Target, the flagellar secretion chaperone FliS from Psychromonas: MRRSLQQYKNSSMNNIEQADPHTLVSLIMQHIQGNLAGAKGAIERKEIENRNTMLTRVIGLIGELQNSLDMEKGGEISTNLYDLYAYMIRRVNQATRHNDAEPLTEVLKLITEIKSGWDGIPLDIRQQYNR

Starting nanobody: QVQLQESGGGLVQAGGSLRLSCAASGTIFRSNVVGWYRQAPGKEREFVAAILPAGSIIYADSVKGRFTISRDNAKNTVYLQMNSLKPEDTAVYYCAVNRLKFLFSGEYYYWGQGTQVTVSS

This is the structural model for those sequences.
């Protein structure tokens, strides 16, 4: 049912869409971006505990994205993303071991590209998959 | 059919604290995202905090450092500890459960009835 009048009568259904998994994935990626940027600053300032806190969050959040992949329905795309997320985690660990911001810049670029593609999915397509 | 029940709302002075609870039937919290959202009068519902399936936590910037989400698996309950409350935190708070799927929308999408939080000056 896509009638605008029906949408008004089902006002509680509008609230469901703000909590949908697409929005949550976008928020996860936003937090990865923020913690990567913060960790780069912590590396520059030699704030080891802050760096560790932020990069531990990044690894956990990337792991959540990796664990959320549907390997059955997603086929090759899911396999490629799984491997890409694993690569990103390895690069974050390298940044920690060497106190080196360069791997974090690379991971930040990668997650930003993934997020751009994710955010570009139209709302009506997202609602079809919620059924 | 999963049902979510929020509790713990109320009236509190600015600077005070409240703890919200979200109890669910069954084991719906395992393997799912559990989140808190809020809606102030005349505003759209906004994200507050979530605990993800593997235990990772995300917060909205406006509550980071003041709010803490936690999960008690034995009680099948998720909590939102709200400290240093401000008048702008006044809203109806909702618990929601979703399945996190990157390439696909989740299979579960449940809301609680909401609990009112009012923070007075």
């Amino acid at each position: 049912m896509r009638r605008s009048l029906q949408q008004y009568k089902n006002s509680s259904m509008n609230n469901i869409e703000q909590a949908d998994p697409h929005t949550l994935v976008s928020l996860i990626m936003q937090h990865i971006q923020g913690n990567l940027a913060g960790a780069k600053g912590a590396i520059e300032r030699k704030e080891i505990e802050n760096r560790n806190t932020m990069l531990t969050r990044v690894i956990g959040l990337i792991g959540e994205l990796q664990n959320s992949l549907d390997m059955e329905k997603g086929g090759e795309i899911s396999t490629n993303l799984y491997d890409l997320y694993a690569y990103m985690i390895r690069r974050v660990n390298q940044a920690t071991r060497h106190n080196d911001a360069e791997p974090l810049t690379e991971v930040l670029k990668l997650i930003t590209e993934i997020k751009s593609g994710w955010d570009g999915i139209p709302l009506d397509i997202r609602q079809q998959y919620n059924r | 059919q999963v049902q979510l029940q929020e509790s713990g709302g109320g009236l509190v002075q600015a600077g005070g604290s409240l703890r919200l609870s979200c109890a669910a039937s069954g084991t719906i919290f395992r393997s799912n995202v559990v989140g808190w959202y809020r809606q102030a009068p005349g505003k759209e519902r906004e994200f507050v905090a979530a605990i993800l399936p593997a235990g990772s936590i995300i917060y909205a910037d406006s509550v980071k450092g003041r709010f803490t989400i936690s999960r008690d698996n034995a009680k099948n309950t998720v909590y939102l500890q709200m400290n240093s409350l401000k008048p702008e935190d006044t809203a109806v708070y909702y618990c929601a459960v979703n399945r996190l799927k990157f390439l696909f929308s989740g299979e579960y999408y449940y809301w609680g009835q909401g609990t009112q939080v009012t923070v007075s000056s």

The site was a mostly helical face of FliS, including greasy Leu24, Val25, Ile28 and Trp118, acidic Glu64, and the stretch around Ser68. Every structure and binding verdict here came from computation, not experiment. Numbering is sequential along each chain, not an antibody scheme. Swapped residues are the nanobody's, and their contact partners are the target's. Each variant was built on the best design so far, the reference.

The first variant was p.Phe102Met + p.Phe104Lys, both in CDR3. Phe102 had rested against Val25, Met29, Leu69, Leu81 and Trp118, and Phe104 against Lys73. The pair gave a predicted improvement in binding and became the reference. Met102 kept most of that pocket and a backbone bond to Ser68, trading Leu81 for Tyr85, while Lys104 met Asp70. A flexible hydrophobe and a positive charge beside an acid could each have helped.

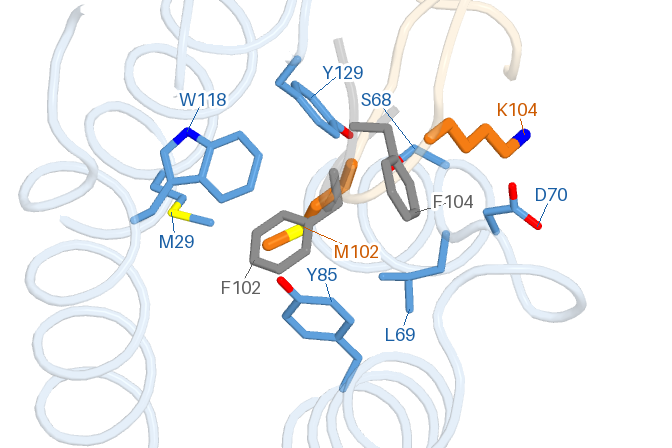
The p.Phe102Met + p.Phe104Lys swaps near Met29, Asp70 and Trp118, with old side chains gray, new ones orange and target residues blue. In every panel, a dashed line is a polar contact in that particular model; only those that persist from model to model count as bonds in the text.

In p.Val33Ala + p.Ser56Gly + p.Met102Asp, Val33 (CDR1) had touched Leu24, Ser56 (CDR2) had hydrogen-bonded to Gly60 and Glu64, and Met102 had filled its pocket. The set likely disfavored complex formation severely, and no reliable pose emerged. Putting a carboxylate among hydrophobes and removing the serine hydroxyl were both plausible costs.

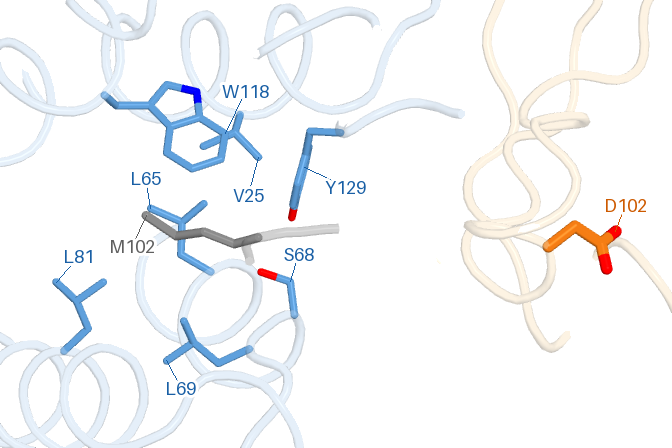
The p.Met102Asp swap laid onto the earlier pose, near Val25, Leu69 and Trp118.

Next came p.Ala54Leu + p.Asn98Phe. Ala54 (CDR2) had offered Glu64 only a backbone bond, and Asn98 (CDR3) had bonded to the Ala19 backbone. Set against the reference, modelled binding was superior, and both swaps were kept. Leu54 preserved the bond and lay against Glu64 and Asn67, while Phe98 covered Leu24. The extra buried surface probably outweighed the lost polar contacts.

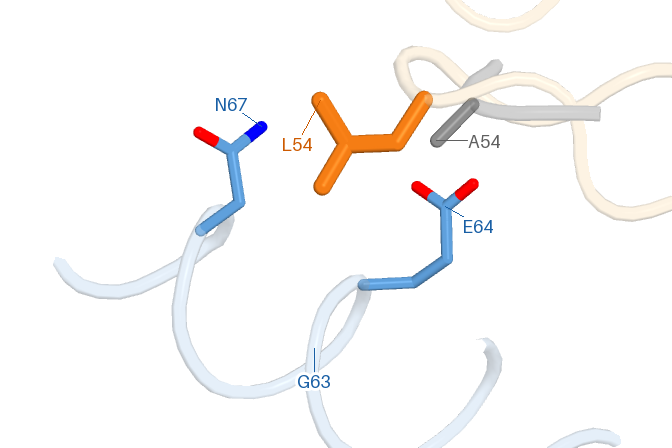
The p.Ala54Leu swap beside Gly63, Glu64 and Asn67.

The p.Leu54Gln + p.Met102Pro + p.Tyr108Phe variant altered that leucine, the pocket methionine and a CDR3 tyrosine with no stable contact. Predicted binding was greatly weakened. Gln54 kept its contacts and added a hydrogen bond to Asn67, but Pro102 reached only Ser68 and Trp118. Proline was the likeliest culprit, since it underfilled the pocket and had no backbone NH to offer Ser68.

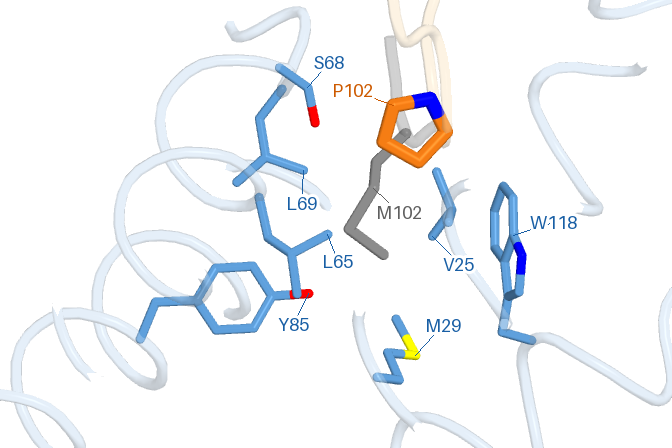
The p.Met102Pro swap among Val25, Ser68, Leu69 and Trp118.

With p.Lys101His + p.Ser105Met in CDR3, where Lys101 had grazed Ser68 and Trp118 and Ser105 had leaned on Tyr129, there was no real shift in computed binding. The reference stood. His101 stayed marginal and Met105 found no lasting partner. A new salt bridge from nanobody Lys104 to Asp70 may have offset the small losses.

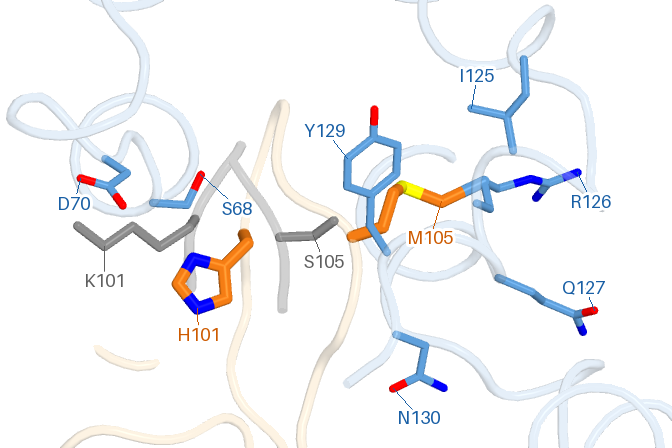
The p.Lys101His + p.Ser105Met swaps near Ser68, Asp70 and Tyr129.

Then p.Leu54Arg + p.Leu100Asn + p.Leu103Asn replaced the leucine over Glu64 and two in CDR3: Leu100 on Leu24, Val25 and Ser68, and Leu103 on Ile77 and Leu81. This was predicted to disfavor the complex strongly. Arg54 held on, but both asparagines largely disengaged, probably because small amides suited those greasy patches poorly.

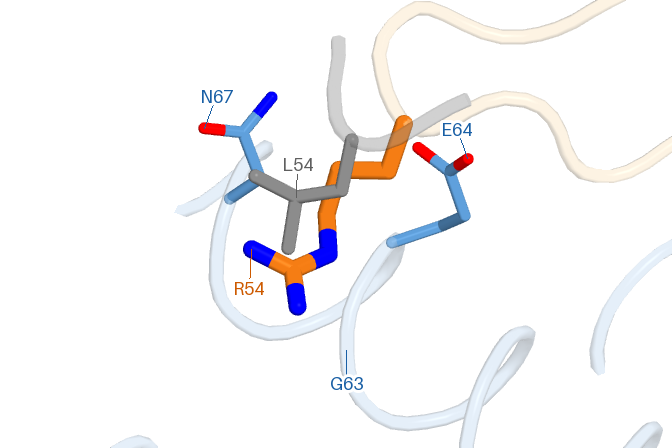
The p.Leu54Arg swap beside Gly63, Glu64 and Asn67.

In p.Leu52Glu + p.Leu103Phe, Leu52 (CDR2) had sat against Ile28 and Glu64, and Leu103 against Ile77 and Leu81. Expected binding was far inferior to the reference, with no trustworthy pose. Glu52 would have placed an acid beside the target's Glu64, and the rigid ring at 103 may have fitted badly.

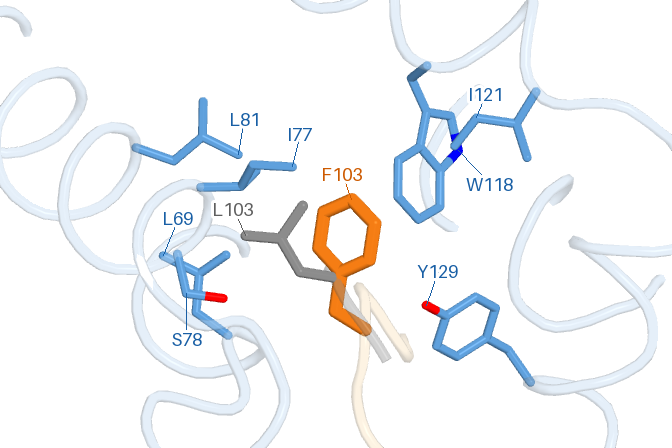
The p.Leu103Phe swap near Leu69, Ile77 and Leu81.

The p.Lys101Leu + p.Met102Asn pair changed the marginal lysine and its pocket-filling neighbor. Predicted binding was left essentially unchanged, so neither was kept. The pose shifted: Asn102 lost contact, while Leu101 took over Val25, Ser68, Leu69 and Trp118. The pocket apparently accepted a hydrophobe from either position.

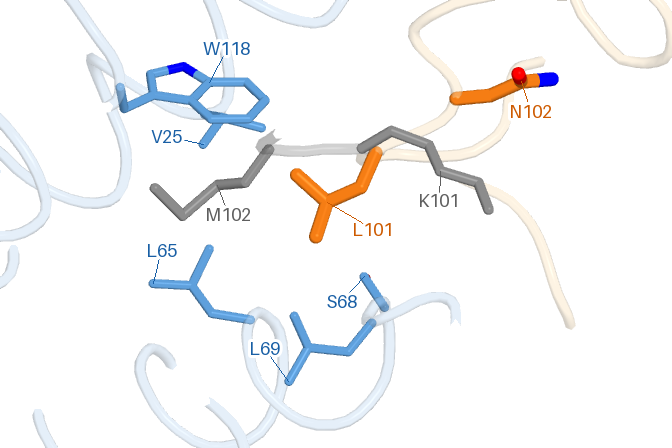
The p.Lys101Leu + p.Met102Asn swaps near Val25, Leu69 and Trp118, with the old binder laid onto the new pose.

For p.Val33Ser + p.Ser56Arg + p.Gly106Ala, the old contacts were Val33 on Leu24, Ser56 bonded to Glu64, and Gly106 (CDR3) brushing Tyr129. What came out was a steep decline in modelled binding and no credible pose. Arginine might look attractive beside a glutamate, but it may have been too bulky for the serine's niche. The other swaps could also have contributed.

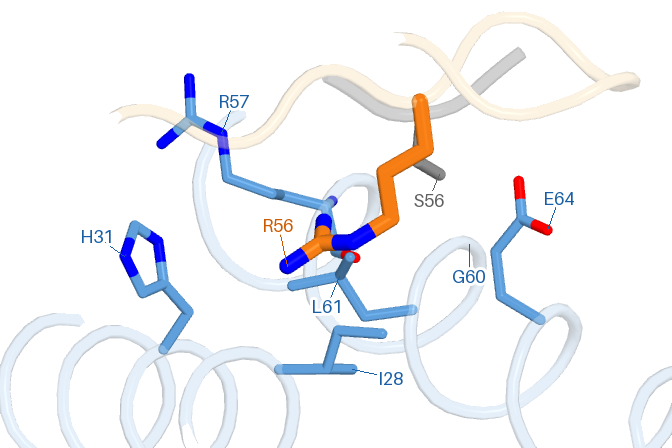
The p.Ser56Arg swap laid onto the earlier pose, near His31, Gly60 and Glu64.

Next was p.Tyr59Thr + p.Phe98Pro + p.Tyr109Trp. Tyr59 (CDR2) had skimmed Leu27 and His31, Phe98 had covered Leu24, and Tyr109 (CDR3) had touched Pro21 and bonded to Asn130. The combination likely disfavored binding heavily, and it could not be placed with confidence. Proline may have distorted the base of CDR3, and tryptophan lacked the tyrosine's hydroxyl.

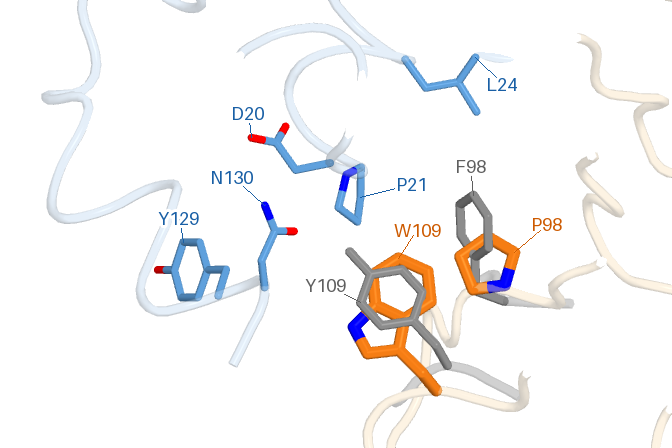
The p.Phe98Pro + p.Tyr109Trp swaps laid onto the earlier pose, near Pro21, Leu24 and Asn130.

The p.Leu54Val + p.Tyr59Val + p.Leu103Asn variant revisited Leu54 on Glu64 and Asn67, the lightly engaged Tyr59, and Leu103 on Ile77 and Leu81. Its computed binding was inferior. In a shifted pose, Val54 no longer reached Asn67, and Asn103 hydrogen-bonded to Asp70, Ser78 and Tyr129. Those bonds apparently did not repay the lost hydrophobic packing.

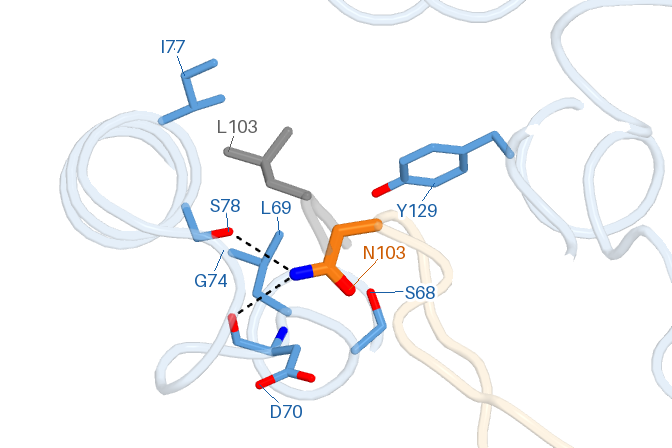
The p.Leu103Asn swap near Asp70, Ser78 and Tyr129.

In p.Phe29Leu + p.Val33Ala + p.Glu107Ser, only Val33 had held a steady contact, with Leu24. Predicted binding improved, making this the reference. Leu29 (CDR1) stayed clear and Ala33 eased off Leu24, but Ser107 (CDR3) settled against Pro21 and Tyr129, bonding to the latter through backbone and side chain. That foothold was the likeliest gain. The result also suggested that Ala33 alone had not caused the earlier collapse.

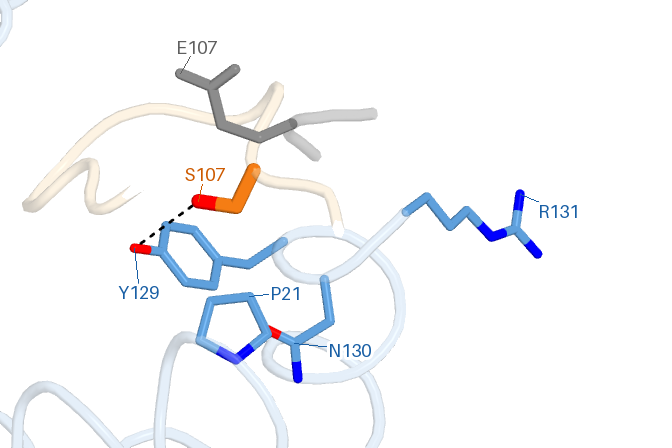
The p.Glu107Ser swap near Pro21 and Tyr129.

With p.Pro53Ala + p.Phe98Arg, Pro53 (CDR2) had been at the fringe of Glu64 and Asn67, while Phe98 by now spanned Ala19, Asp20, Pro21 and Leu24. The result was a large drop in expected binding. Ala53 gained a backbone bond to Glu64, but Arg98 left the patch and bonded to the Gln18 backbone. A charged side chain was probably a poor cover for that largely nonpolar surface.

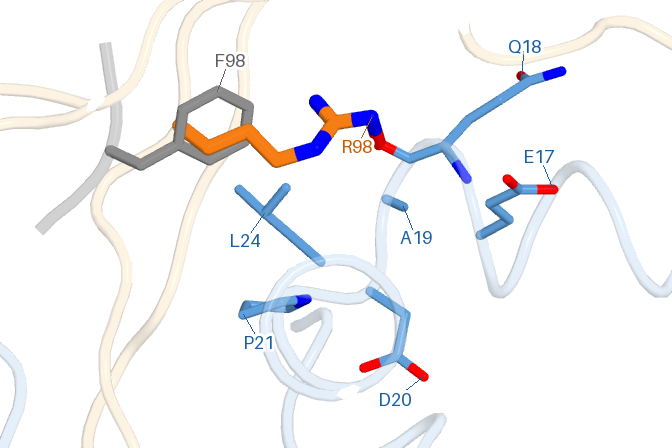
The p.Phe98Arg swap near Gln18, Pro21 and Leu24.

Then came p.Ile58Asn + p.Gly106Glu. Ile58 (CDR2) had nestled against Leu27, His31 and Leu61, and Gly106 had just reached Tyr129 and Arg131. The pair likely disfavored complex formation sharply, leaving no dependable pose. Asparagine would have made a greasy contact polar, and losing glycine may have strained the loop.

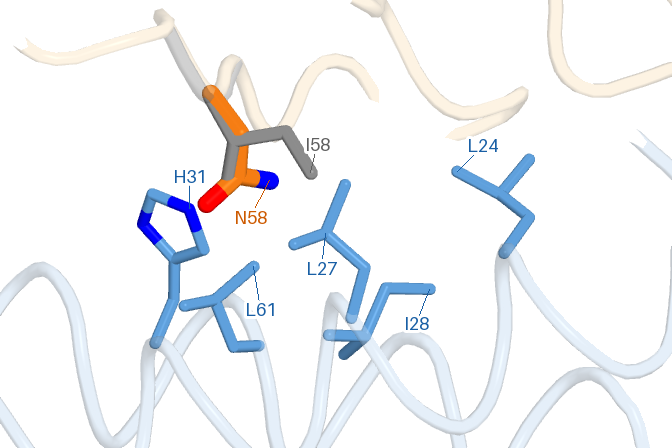
The p.Ile58Asn swap laid onto the earlier pose, near Leu27, His31 and Leu61.

In p.Ala33Tyr + p.Leu52Phe + p.Leu103Ala, Ala33 had grazed Leu24, Leu52 had met Ile28 and Glu64, and Leu103 had covered Ile77 and Leu81. Modelled binding was far below the reference. Both new rings made contact, but the pose moved, Ala103 reached only Asp70, and nanobody Met102 lost Met29 and Tyr85. Added bulk and a shortened anchor may together have unseated CDR3.

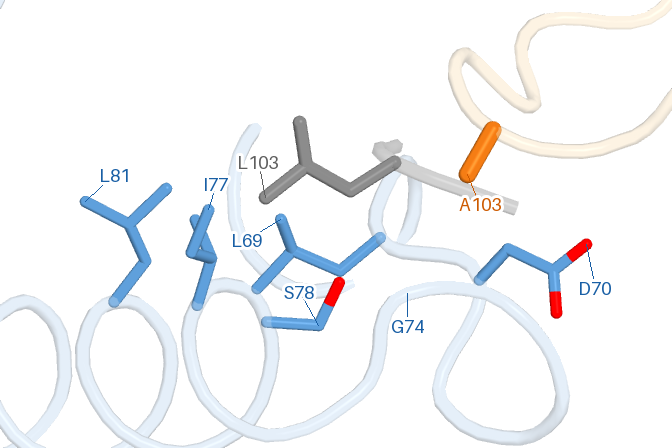
The p.Leu103Ala swap near Asp70, Ile77 and Leu81.

The p.Phe98Gln + p.Lys101Arg variant replaced the ring spanning Ala19 to Leu24 and a lysine whose backbone had bonded to Tyr129. Predicted binding was about the same, and the reference stayed. In a shifted pose, Gln98 retained Leu24, Arg101 made only glancing contacts, and nanobody Tyr59 bonded to His31. Neutral glutamine seemed tolerable at 98, perhaps helped by that rearrangement.

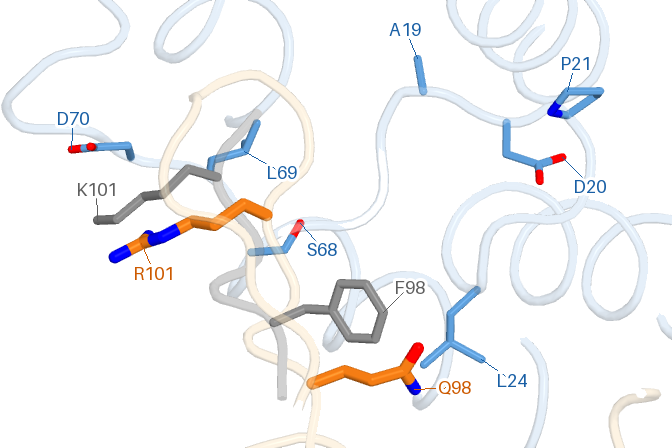
The p.Phe98Gln + p.Lys101Arg swaps near Leu24, Ser68 and Asp70.

For p.Ser31Glu + p.Pro53Lys + p.Lys104Gly, Ser31 (CDR1) had lacked a steady partner, Pro53 had skirted Glu64 and Asn67, and Lys104 had touched Asp70 and Lys73. The outcome was better computed binding and a new reference. Glu31 stayed free, Lys53 bonded to Glu64 through its backbone, and nanobody Lys101 met Asp70 as Gly104 withdrew. Replacing proline freed a backbone NH, which may have helped, although Ala53 had made that bond in a much poorer variant.

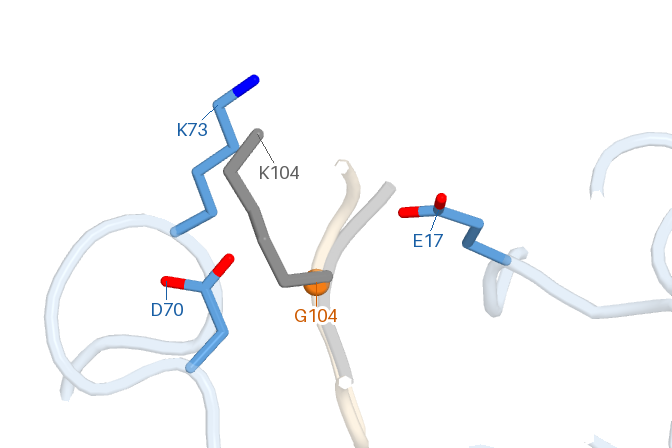
The p.Lys104Gly swap near Asp70 and Lys73.

In p.Leu54Ser + p.Ile58Lys + p.Ser107Ile, Leu54 had lain on Glu64 and Asn67, Ile58 on Leu27, His31 and Leu61, and Ser107 on Pro21 and Tyr129. The set was predicted to disfavor binding severely, and no convincing pose was found. A charge in the isoleucine's greasy seat was a likely problem, though all three contacts changed at once.

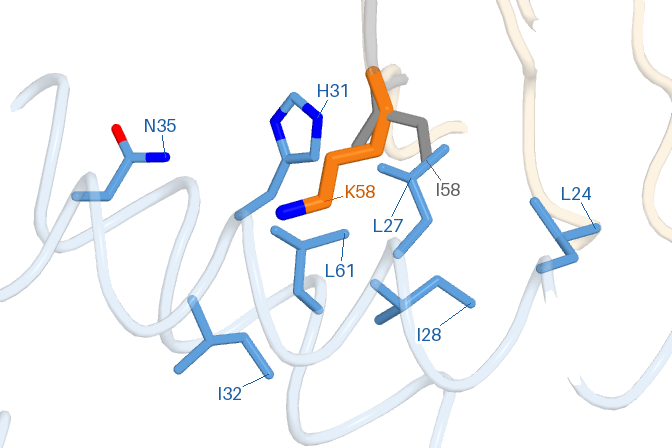
The p.Ile58Lys swap laid onto the earlier pose, near Leu27, His31 and Leu61.

The best design overall was the one completed by p.Ser31Glu + p.Pro53Lys + p.Lys104Gly. It had a confidently modelled interface and far better predicted binding than the start: QVQLQESGGGLVQAGGSLRLSCAASGTILRENAVGWYRQAPGKEREFVAAILKLGSIIYADSVKGRFTISRDNAKNTVYLQMNSLKPEDTAVYYCAVFRLKMLGSGSYYYWGQGTQVTVSS

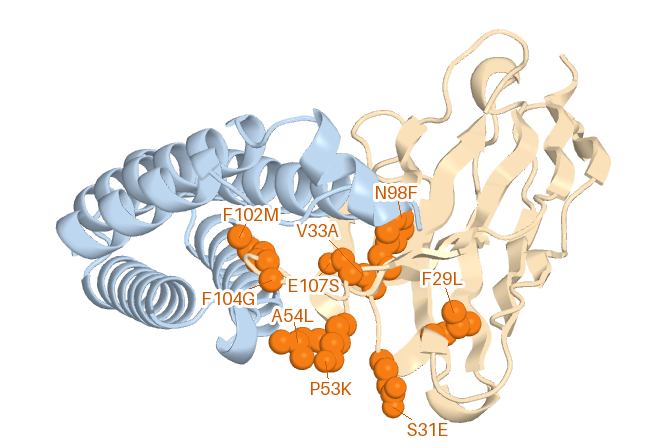
The final complex, with the target pale blue, the binder pale orange and side chains that differ from the start as orange spheres.

So what did FliS want? The predictions favored medium-sized hydrophobes at nanobody positions 52, 58, 100, 102 and 103. Leu52 and Ile58 covered the Leu27/Ile28/Leu61 face, Leu100 met Leu24 and Val25, Met102 filled the Leu69/Trp118 pocket, and Leu103 lay on Ile77. Phenylalanine at 98 suited Pro21 and Leu24, with glutamine tolerated. They also favored gripping the target's Glu64 with the backbone of nanobody residues 53 to 56 and the Ser56 hydroxyl, with Leu54 resting on it, and keeping serine at 107 and tyrosine at 109 near Pro21.

The things to avoid, by these predictions, were charges at 52, 58, 98 or 102, proline at 98 or 102, replacing Ser56, and shrinking or polarizing the hydrophobic anchors unless a neighbor could take over. Because the swaps came in groups, each single-position preference remains an inference.